The target was a bacterial non-heme iron oxygenase ferredoxin subunit, with the sequence: MPQLIKVADKKSLESRNAIMVEAGGQKIAIFKVGNDYYAIGDTCTHRGGPLSEGDVEGTTVTCPWHGAQFDVTSGKVLEPPAQMNVPSYKVVVEGEDIKIELP

The starting binder was a nanobody of 125 residues: QVQLVESGGGSVQAGGSLRLSCAASGSTDDLVFVGWFRQAPGKEREGVAALKVFSGRPYYANSVKGRFTVSLDNAKNTVYLQMNSLKPEDTALYYCAAVELYPKDPLRPENYDYWGQGTQVTVSA

Predicted structure:
């Protein structure tokens, strides 16, 4: 059964639009875009750069190492040098809690 | 180590064109940006144009948009700056620069690690 795991408070994303959390043995980047929250794998598929430290424009994150780009809503790779998607996770917000659904 | 060698500078009259070349050699596989910078006497070095190597996406200073074009020839490891409609205020020493870590602003000289020696461009009225 999927597990819903609390990974952060909404307060953690008030001064930053992205954070990294660890859940289920995975590094997961959580992005706030407007009033929405998205979660994707934090590890860039090119050489492992941390996507939570990347710049976000709209729903596009740019890896801070070599500039690969990903869609934060789906984990889809958008621009080289990365060539593979990162995983995407369902985000559930309950009160002030940010939770992620793990398989 | 990366070595950068600029060429193609010279003197032209206003309205003229020049093409600068930046030949890159050494350990170039990890370069993420190559940029063109310029410095006029008594002024700070400023960004002119830059190219995101992996995608080919160009970036331009507002003062050169529509007049200058940056491009890359991967087979020759050479970045070009095509400068059209040149103005006297374009007169400067032009530098090629490169960096291996993705910069937040590709037009800031402080973000670049490797530099060429420069090539002079002089535009007379």
């Amino acid at each position: 059964m999927p597990q819903l795991i609390k990974v952060a408070d909404k307060k953690s994303l008030e001064s930053r639009n992205a954070i990294m959390v660890e859940a289920g043995g995975q590094k997961i980047a959580i992005f706030k875009v407007g009033n929405d929250y998205y979660a994707i794998g934090d590890t860039c598929t090119h050489r492992g750069g941390p996507l939570s430290e990347g710049d976000v424009e709209g729903t596009t994150v740019t890896c801070p190492w070599h500039g690969a780009q990903f869609d934060v809503t789906s984990g889809k790779v958008l621009e080289p040098p990365a060539q593979m998607n990162v995983p995407s996770y369902k985000v559930v917000v309950e009160g002030e809690d940010i939770k992620i659904e793990l398989p | 180590q990366v070595q950068l060698v600029e060429s193609g500078g010279g003197s032209v009259q206003a309205g003229g064109s020049l093409r600068l070349s930046c030949a890159a050699s050494g350990s170039t596989d990890d370069l993420v940006f190559v940029g063109w910078f310029r410095q006029a006497p008594g002024k700070e070095r400023e960004g002119v144009a830059a190219l995101k190597v992996f995608s080919g996406r160009p970036y331009y200073a507002n003062s050169v948009k529509g007049r200058f074009t940056v491009s890359l020839d991967n087979a020759k490891n050479t970045v070009y700056l095509q400068m059209n409609s040149l103005k006297p205020e374009d007169t400067a020493l032009y530098y090629c620069a490169a960096v291996e870590l993705y910069p937040k602003d590709p037009l800031r000289p402080e973000n670049y690690d490797y530099w060429g020696q420069g090539t002079q461009v002089t535009v007379s009225a």

The site on the target comprised Asp55, Glu57, Thr62, Cys63, Gly67 and Gln69 in strands, and Arg47, Pro64, Trp65, His66, Glu79, Pro80 and Pro81 in loops. All three of the binder's complementarity-determining regions (CDRs) reached it. In CDR1, Asp30 formed a salt bridge with target Arg47, and Val32 lay against target His66. In CDR2, Lys52, Phe54 and Ser55 met target Gly67, Glu79 and Pro81. In CDR3, Leu101 and Tyr102 covered the target stretch around Trp65, while Lys104 paired with target Asp55.

Residues are numbered sequentially along each chain, without an antibody numbering scheme. Every structure and outcome here came from computation, and none from an assay. Each candidate was made by substituting binder residues in the incumbent, the best design up to that point, and was compared with it.

Bearing Phe54Thr + Tyr102Trp, the binder was predicted to bind the target less strongly. Phe54 had rested on target Pro81, while Tyr102 had lain against target Thr62, His66 and Gly67 and made a backbone hydrogen bond to Trp65. The candidate could not be placed reliably on the target, so neither removing one ring nor enlarging the other could be singled out as the cause.

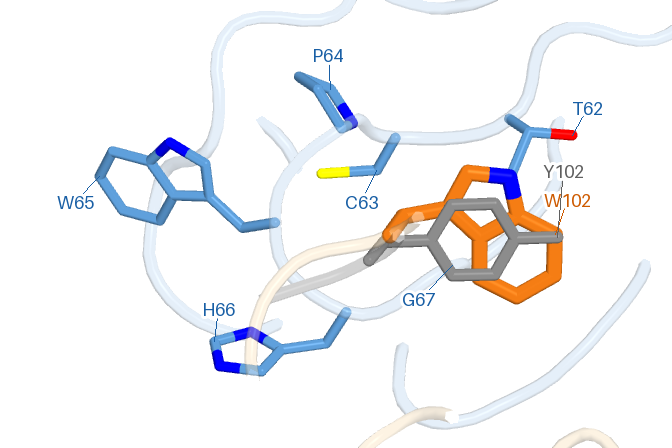
Binder Tyr102Trp beside target Thr62 through Gly67, with the old side chain in gray, the new one in orange and target residues in blue. Each close-up shows one of several predicted models, with close polar atoms joined by dashes; a bond that most other predictions lack is treated as absent in the text.

With Lys52Arg + Tyr102Gly, the target was expected to be held more weakly. Lys52 had lain against target Gly67, hydrogen-bonded to its backbone and formed a salt bridge with Glu79. Arginine kept the charge in a bulkier form, while glycine removed the Tyr102 ring entirely. No dependable complex emerged, and either change could have been responsible.

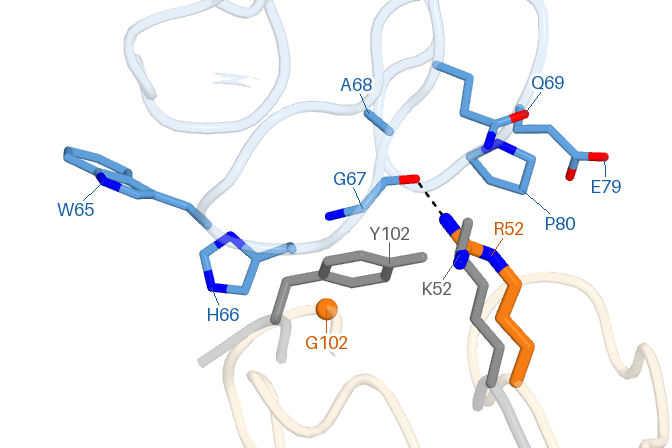
Binder Lys52Arg + Tyr102Gly with target Trp65 through Gln69, Glu79 and Pro80.

For Phe54Ile, predicted affinity worsened. Isoleucine is hydrophobic too, but it is branched and offers no flat face like the one Phe54 laid on target Pro81. The binder's position became uncertain, suggesting that hydrophobicity alone was not enough here.

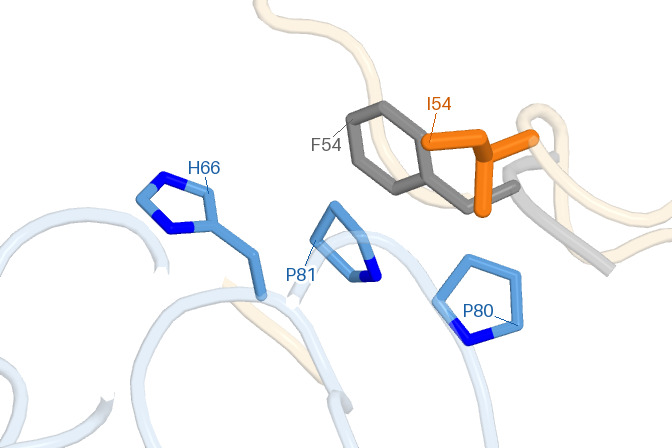
Binder Phe54Ile with target His66, Pro80 and Pro81.

The Ser55Leu variant bound more weakly in the prediction. Binder Ser55 had sat against target Glu79 and donated a hydrogen bond to it. Leucine put a larger, nonpolar group beside that carboxylate and may have crowded it, although the modelled complex was too uncertain to show this.

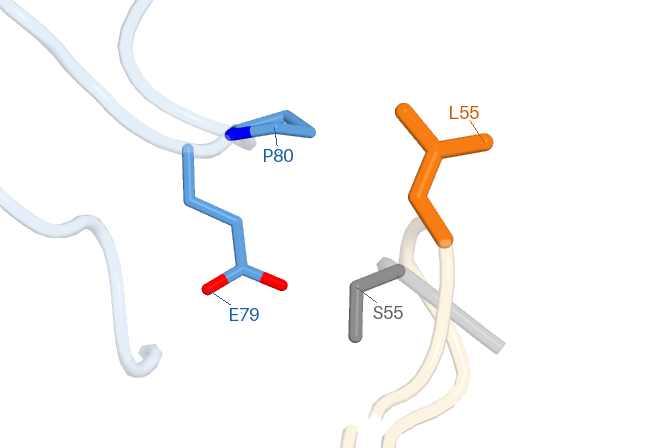
Binder Ser55Leu with target Glu79 and Pro80.

With Asp29Ser, the binder's computed performance was about that of the incumbent. Neither residue at this CDR1 position touched the target consistently, so removing the charge apparently mattered little. The starting design remained the incumbent.

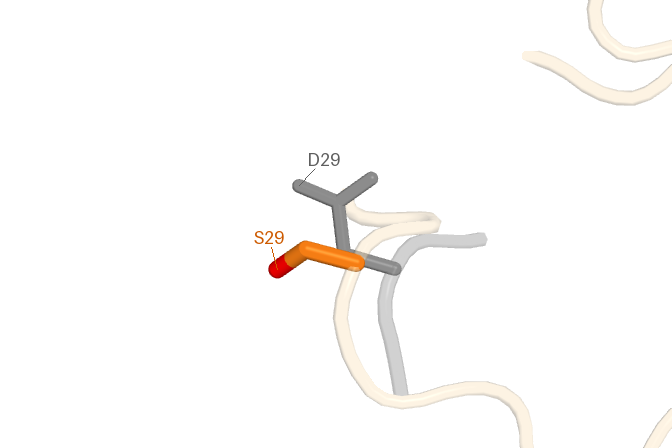
Binder Asp29Ser, with no target residue near enough to be drawn.

Bearing Pro103Val, the binder was predicted to bind far more strongly. Neither proline nor valine kept up a contact with the target. Elsewhere, binder Arg57 gained a salt bridge to target Glu79, and binder Lys104 lost its bridge to target Asp55, an exchange that did not by itself explain so large a gain. Proline restricts the backbone, and replacing it may have let CDR3 settle more favorably. This candidate became the incumbent.

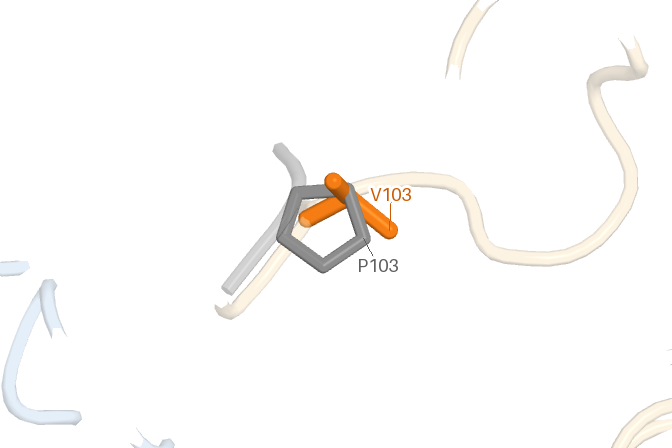
Binder Pro103Val, with no target residue near enough to be drawn.

With Asp30Asn + Ser55Arg, the expected hold on the target was far weaker. Asparagine removed the charge that had paired binder Asp30 with target Arg47. Arginine might have attracted target Glu79, but it was much larger than the serine that had fitted against Glu79 and Pro80. No reliable arrangement was found, and the two effects could not be separated.

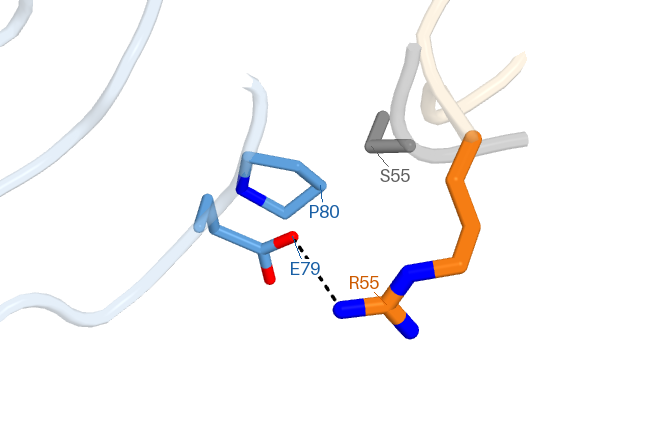
Binder Ser55Arg with target Glu79 and Pro80.

For Phe54Leu + Arg57Leu, predicted affinity fell steeply. The pair removed both the ring that lay on target Pro81 and the charge behind the newly gained bridge to target Glu79. With no trustworthy placement of the binder, the share of each was unknown.

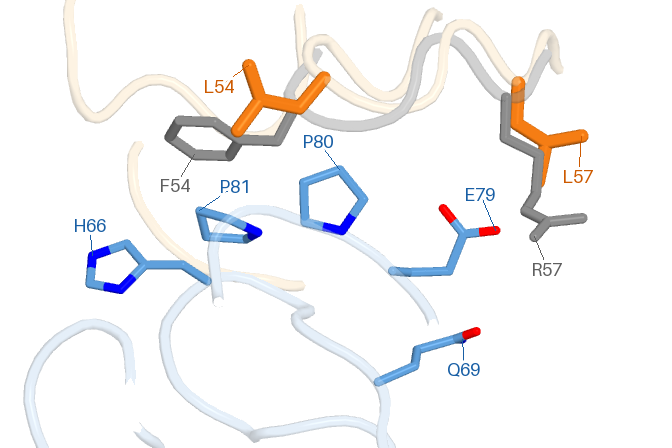
Binder Phe54Leu + Arg57Leu with target His66, Gln69, Glu79, Pro80 and Pro81.

All told, the Asp30Glu + Phe54Val variant was computed to bind far more weakly. Glu30 kept the salt bridge to target Arg47 and added a hydrogen bond to His66, while Val54 touched target Pro80 as well as Pro81. These contacts did not explain the loss. The earlier isoleucine result made the missing ring a suspect, but glutamate was not tested alone.

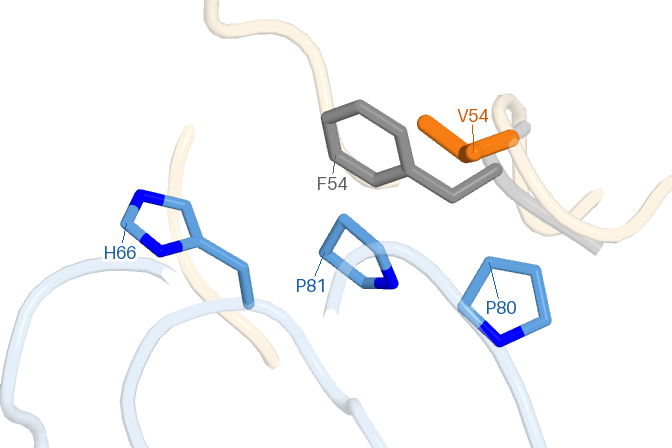
Binder Phe54Val with target His66, Pro80 and Pro81.

Assessed alone, Lys52Arg underperformed the incumbent in the prediction. Arginine preserved the salt bridge to target Glu79 but lost both the packing and the hydrogen bond at target Gly67. Binder Ser55 also lost its hold on Glu79. The position seemed to need more than a positive charge, perhaps because lysine's compact tip could serve the Gly67 backbone and Glu79 at once.

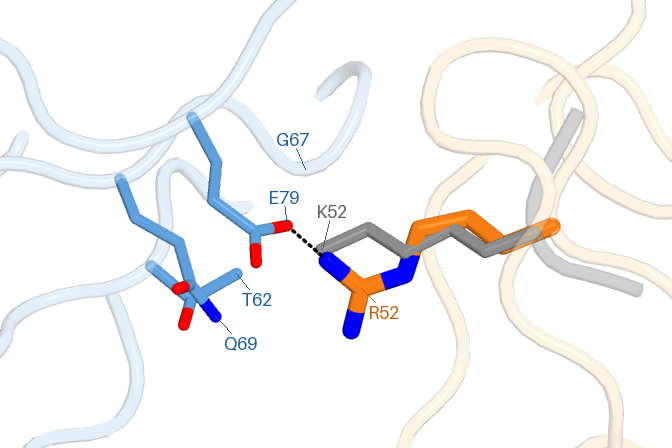
Binder Lys52Arg with target Thr62, Gly67, Gln69 and Glu79.

Bearing Leu31Ala, the binder had essentially unchanged predicted strength. Although position 31 lay between two CDR1 residues that met the target, neither leucine nor alanine made a lasting contact there. The Pro103Val design stayed the incumbent.

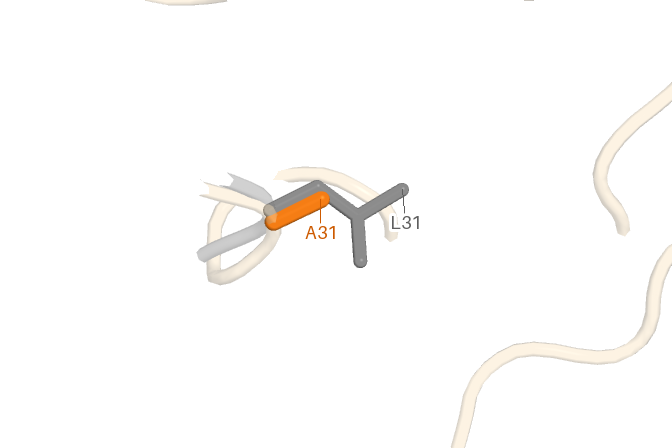
Binder Leu31Ala, with no target residue near enough to be drawn.

With Arg57His + Tyr102Trp, the target was expected to be held more tightly. Binder His57 gave up the salt bridge to target Glu79 and made no consistent contact. Trp102 kept the backbone hydrogen bond to target Trp65 and the packing on Thr62 and Gly67, but exchanged His66 for Asp55. Binder Lys104 regained its bridge to that same aspartate.

The broader indole ring plausibly suited this surface, although neither substitution was isolated. The result also suggested that Phe54Thr had been the liability when Trp102 first appeared, though the background differed. Both substitutions joined Val103 in the new incumbent.

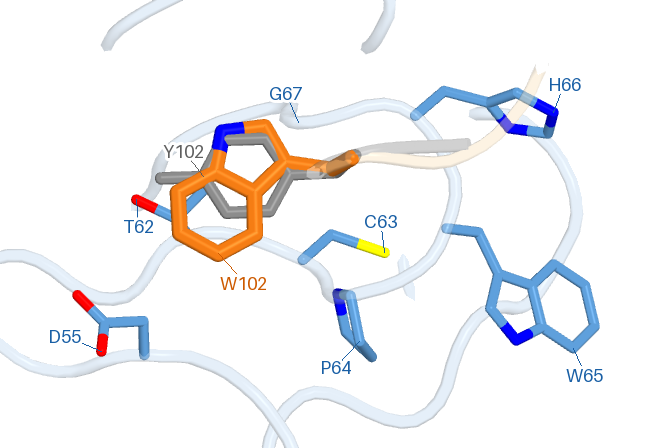
Binder Tyr102Trp with target Asp55 and Thr62 through Gly67.

For Lys52Gln + Leu101Val, predicted affinity worsened greatly. Neutral Gln52 lost the bridge to target Glu79 and the hydrogen bond to Gly67, and only grazed His66 and Gly67. The shorter Val101 merely brushed target Pro64 and Trp65, where leucine had rested against Trp65. Binder Lys104 also came away from target Asp55. Both substitutions thinned the interface, so both may have contributed.

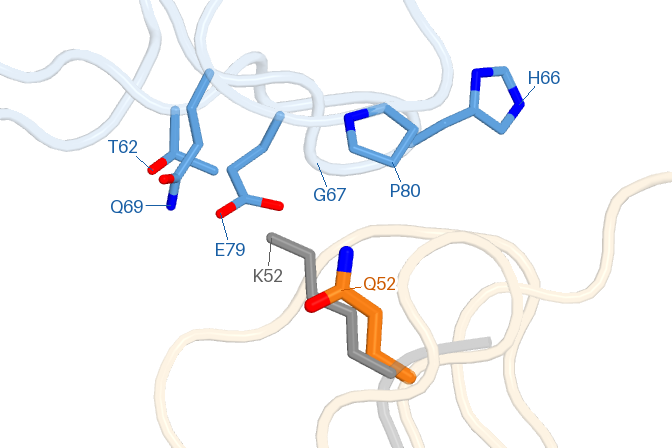
Binder Lys52Gln with target Thr62, His66, Gly67, Gln69, Glu79 and Pro80.

The Asp30Tyr + Lys104Ala variant bound far more weakly in the prediction. It removed the binder's charged partners for both target Arg47 and target Asp55, and no credible complex was obtained. Losing two salt bridges was a plausible cause, though tyrosine's bulk could also have interfered.

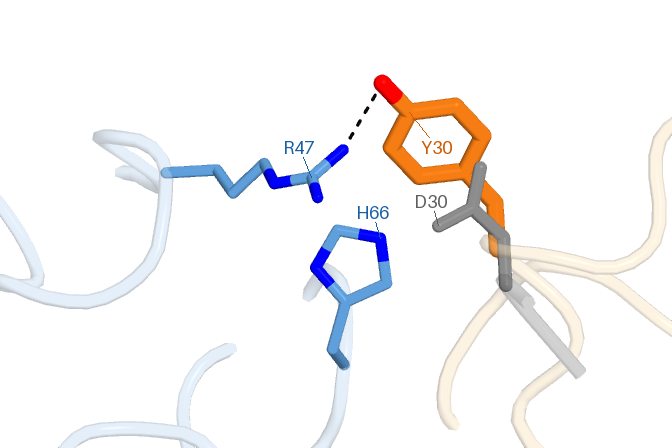
Binder Asp30Tyr with target Arg47 and His66.

With Phe54Glu, computed performance fell far below the incumbent's. In this background Phe54 lay against both target His66 and Pro81, whereas glutamate touched Pro80 and Pro81 and left His66. A carboxylate is a poor partner for proline rings, and the nearby target Glu79 may have repelled it.

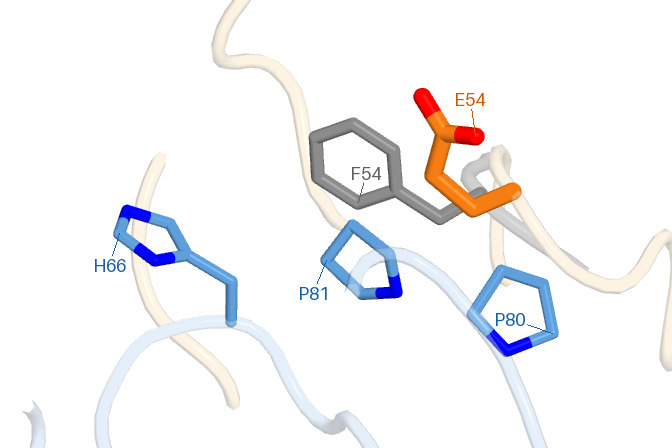
Binder Phe54Glu with target His66, Pro80 and Pro81.

Bearing Phe54Leu alone, the binder was predicted to bind far less strongly. Leucine made the same exchange of target His66 for Pro80 while keeping Pro81. Since it carried no charge, repulsion could not be the general explanation at this position. The shared feature was more likely the loss of the broad phenyl face, which can stack against proline and histidine.

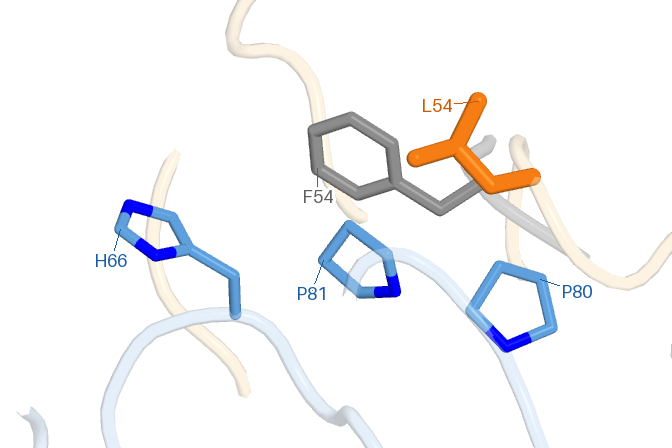
Binder Phe54Leu with target His66, Pro80 and Pro81.

With Lys104Phe, the expected hold on the target was far weaker. Lysine had both lain against target Asp55 and paired with its charge, whereas phenylalanine made only glancing contact. A nonpolar ring probably had little to offer the acidic patch formed by target Asp55 and Glu57.

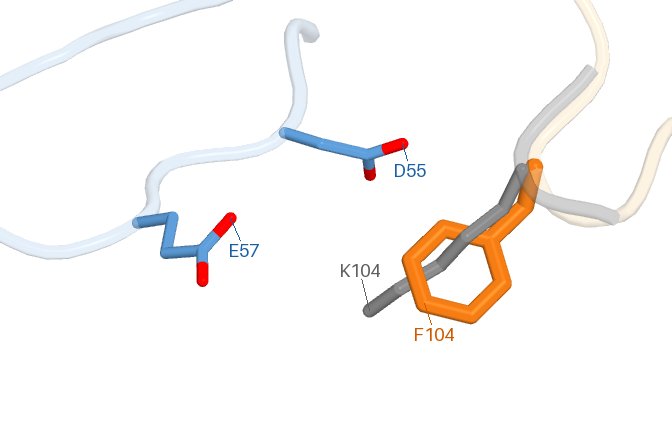
Binder Lys104Phe with target Asp55 and Glu57.

For Ser55Ala + Leu101Ile, predicted affinity improved. By this stage binder Ser55 touched target Glu79 without hydrogen-bonding to it, so its hydroxyl may have been dispensable. Ala55 only skimmed target Glu79 and Pro80, and binder His57 now lay against Glu79 and hydrogen-bonded to it. Ile101 kept the packing on target Trp65. Alanine may have made room for the histidine, or isoleucine may have fitted better, but neither was tested alone. The pair was carried into the new incumbent.

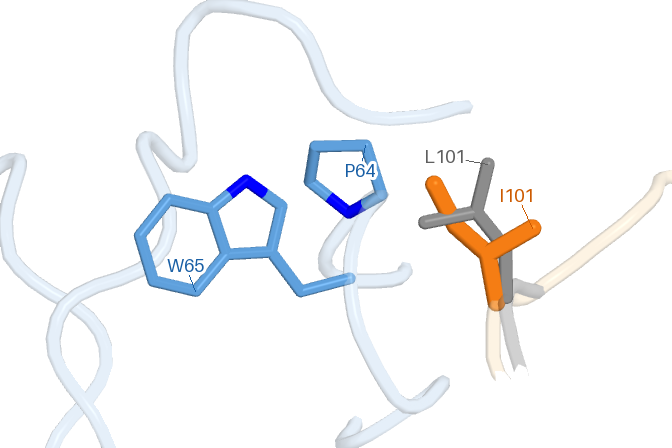
Binder Leu101Ile with target Pro64 and Trp65.

Taken together, Phe54His + Ile101Leu weakened predicted binding. His54 touched target Pro80 and Pro81, the restored Leu101 still rested on target Trp65, and binder His57 lost its packing against target Glu79. Histidine's smaller, more polar ring may have been an incomplete replacement for phenylalanine, but the reversal at position 101 could also have contributed.

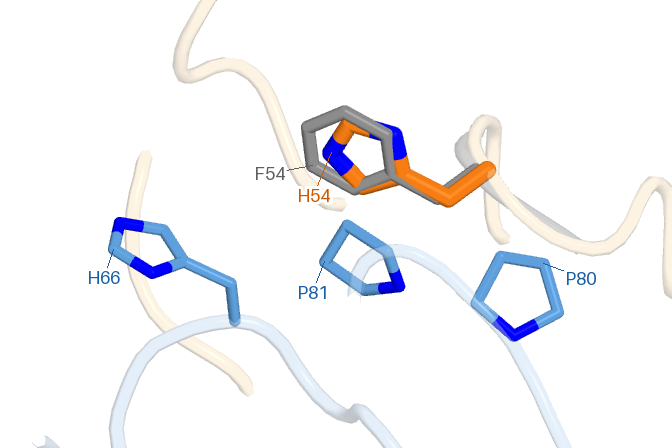
Binder Phe54His with target His66, Pro80 and Pro81.

The best design overall therefore carried Ser55Ala + Arg57His + Leu101Ile + Tyr102Trp + Pro103Val. It was predicted to bind far more strongly than the starting nanobody, and its interface was modelled with confidence.

Its sequence was: QVQLVESGGGSVQAGGSLRLSCAASGSTDDLVFVGWFRQAPGKEREGVAALKVFAGHPYYANSVKGRFTVSLDNAKNTVYLQMNSLKPEDTALYYCAAVEIWVKDPLRPENYDYWGQGTQVTVSA

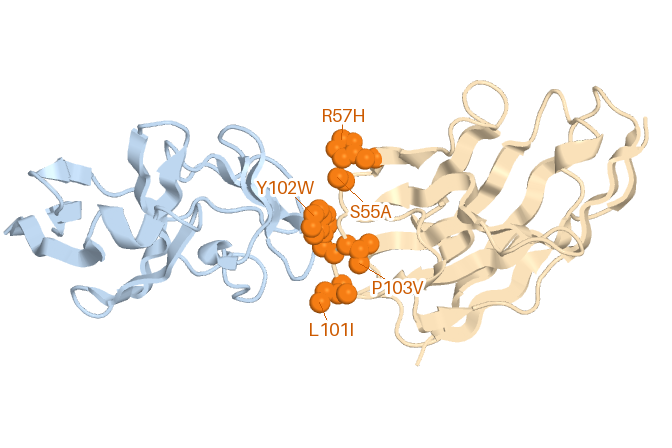
The whole final complex, with the target in pale blue, the binder in pale orange and the side chains that differ from the start as orange spheres.

Against this target, the predictions favored a nonpolar core flanked by matched charges. The core was binder Phe54 on target Pro81, Val32 on target His66, a leucine-sized side chain at position 101 on target Trp65, and a large aromatic residue at 102 over target Thr62 and Gly67, with its backbone bonded to Trp65. Isoleucine and tryptophan filled the last two positions in the best design, though each arrived with a second substitution. Around the core, binder Lys52 served target Gly67 and Glu79, Lys104 met target Asp55, and Asp30 met target Arg47, although position 30 was never varied alone.

The predictions also favored a small residue at binder position 55, accommodated histidine at 57 as a partner for target Glu79, and strongly preferred valine to proline at 103, despite its lack of steady contact with the target. The single changes at positions 29 and 31 made little difference. The changes to avoid, on this computed evidence, were replacing Phe54, adding bulk at position 55, removing the charge at 104, and exchanging Lys52 even for arginine.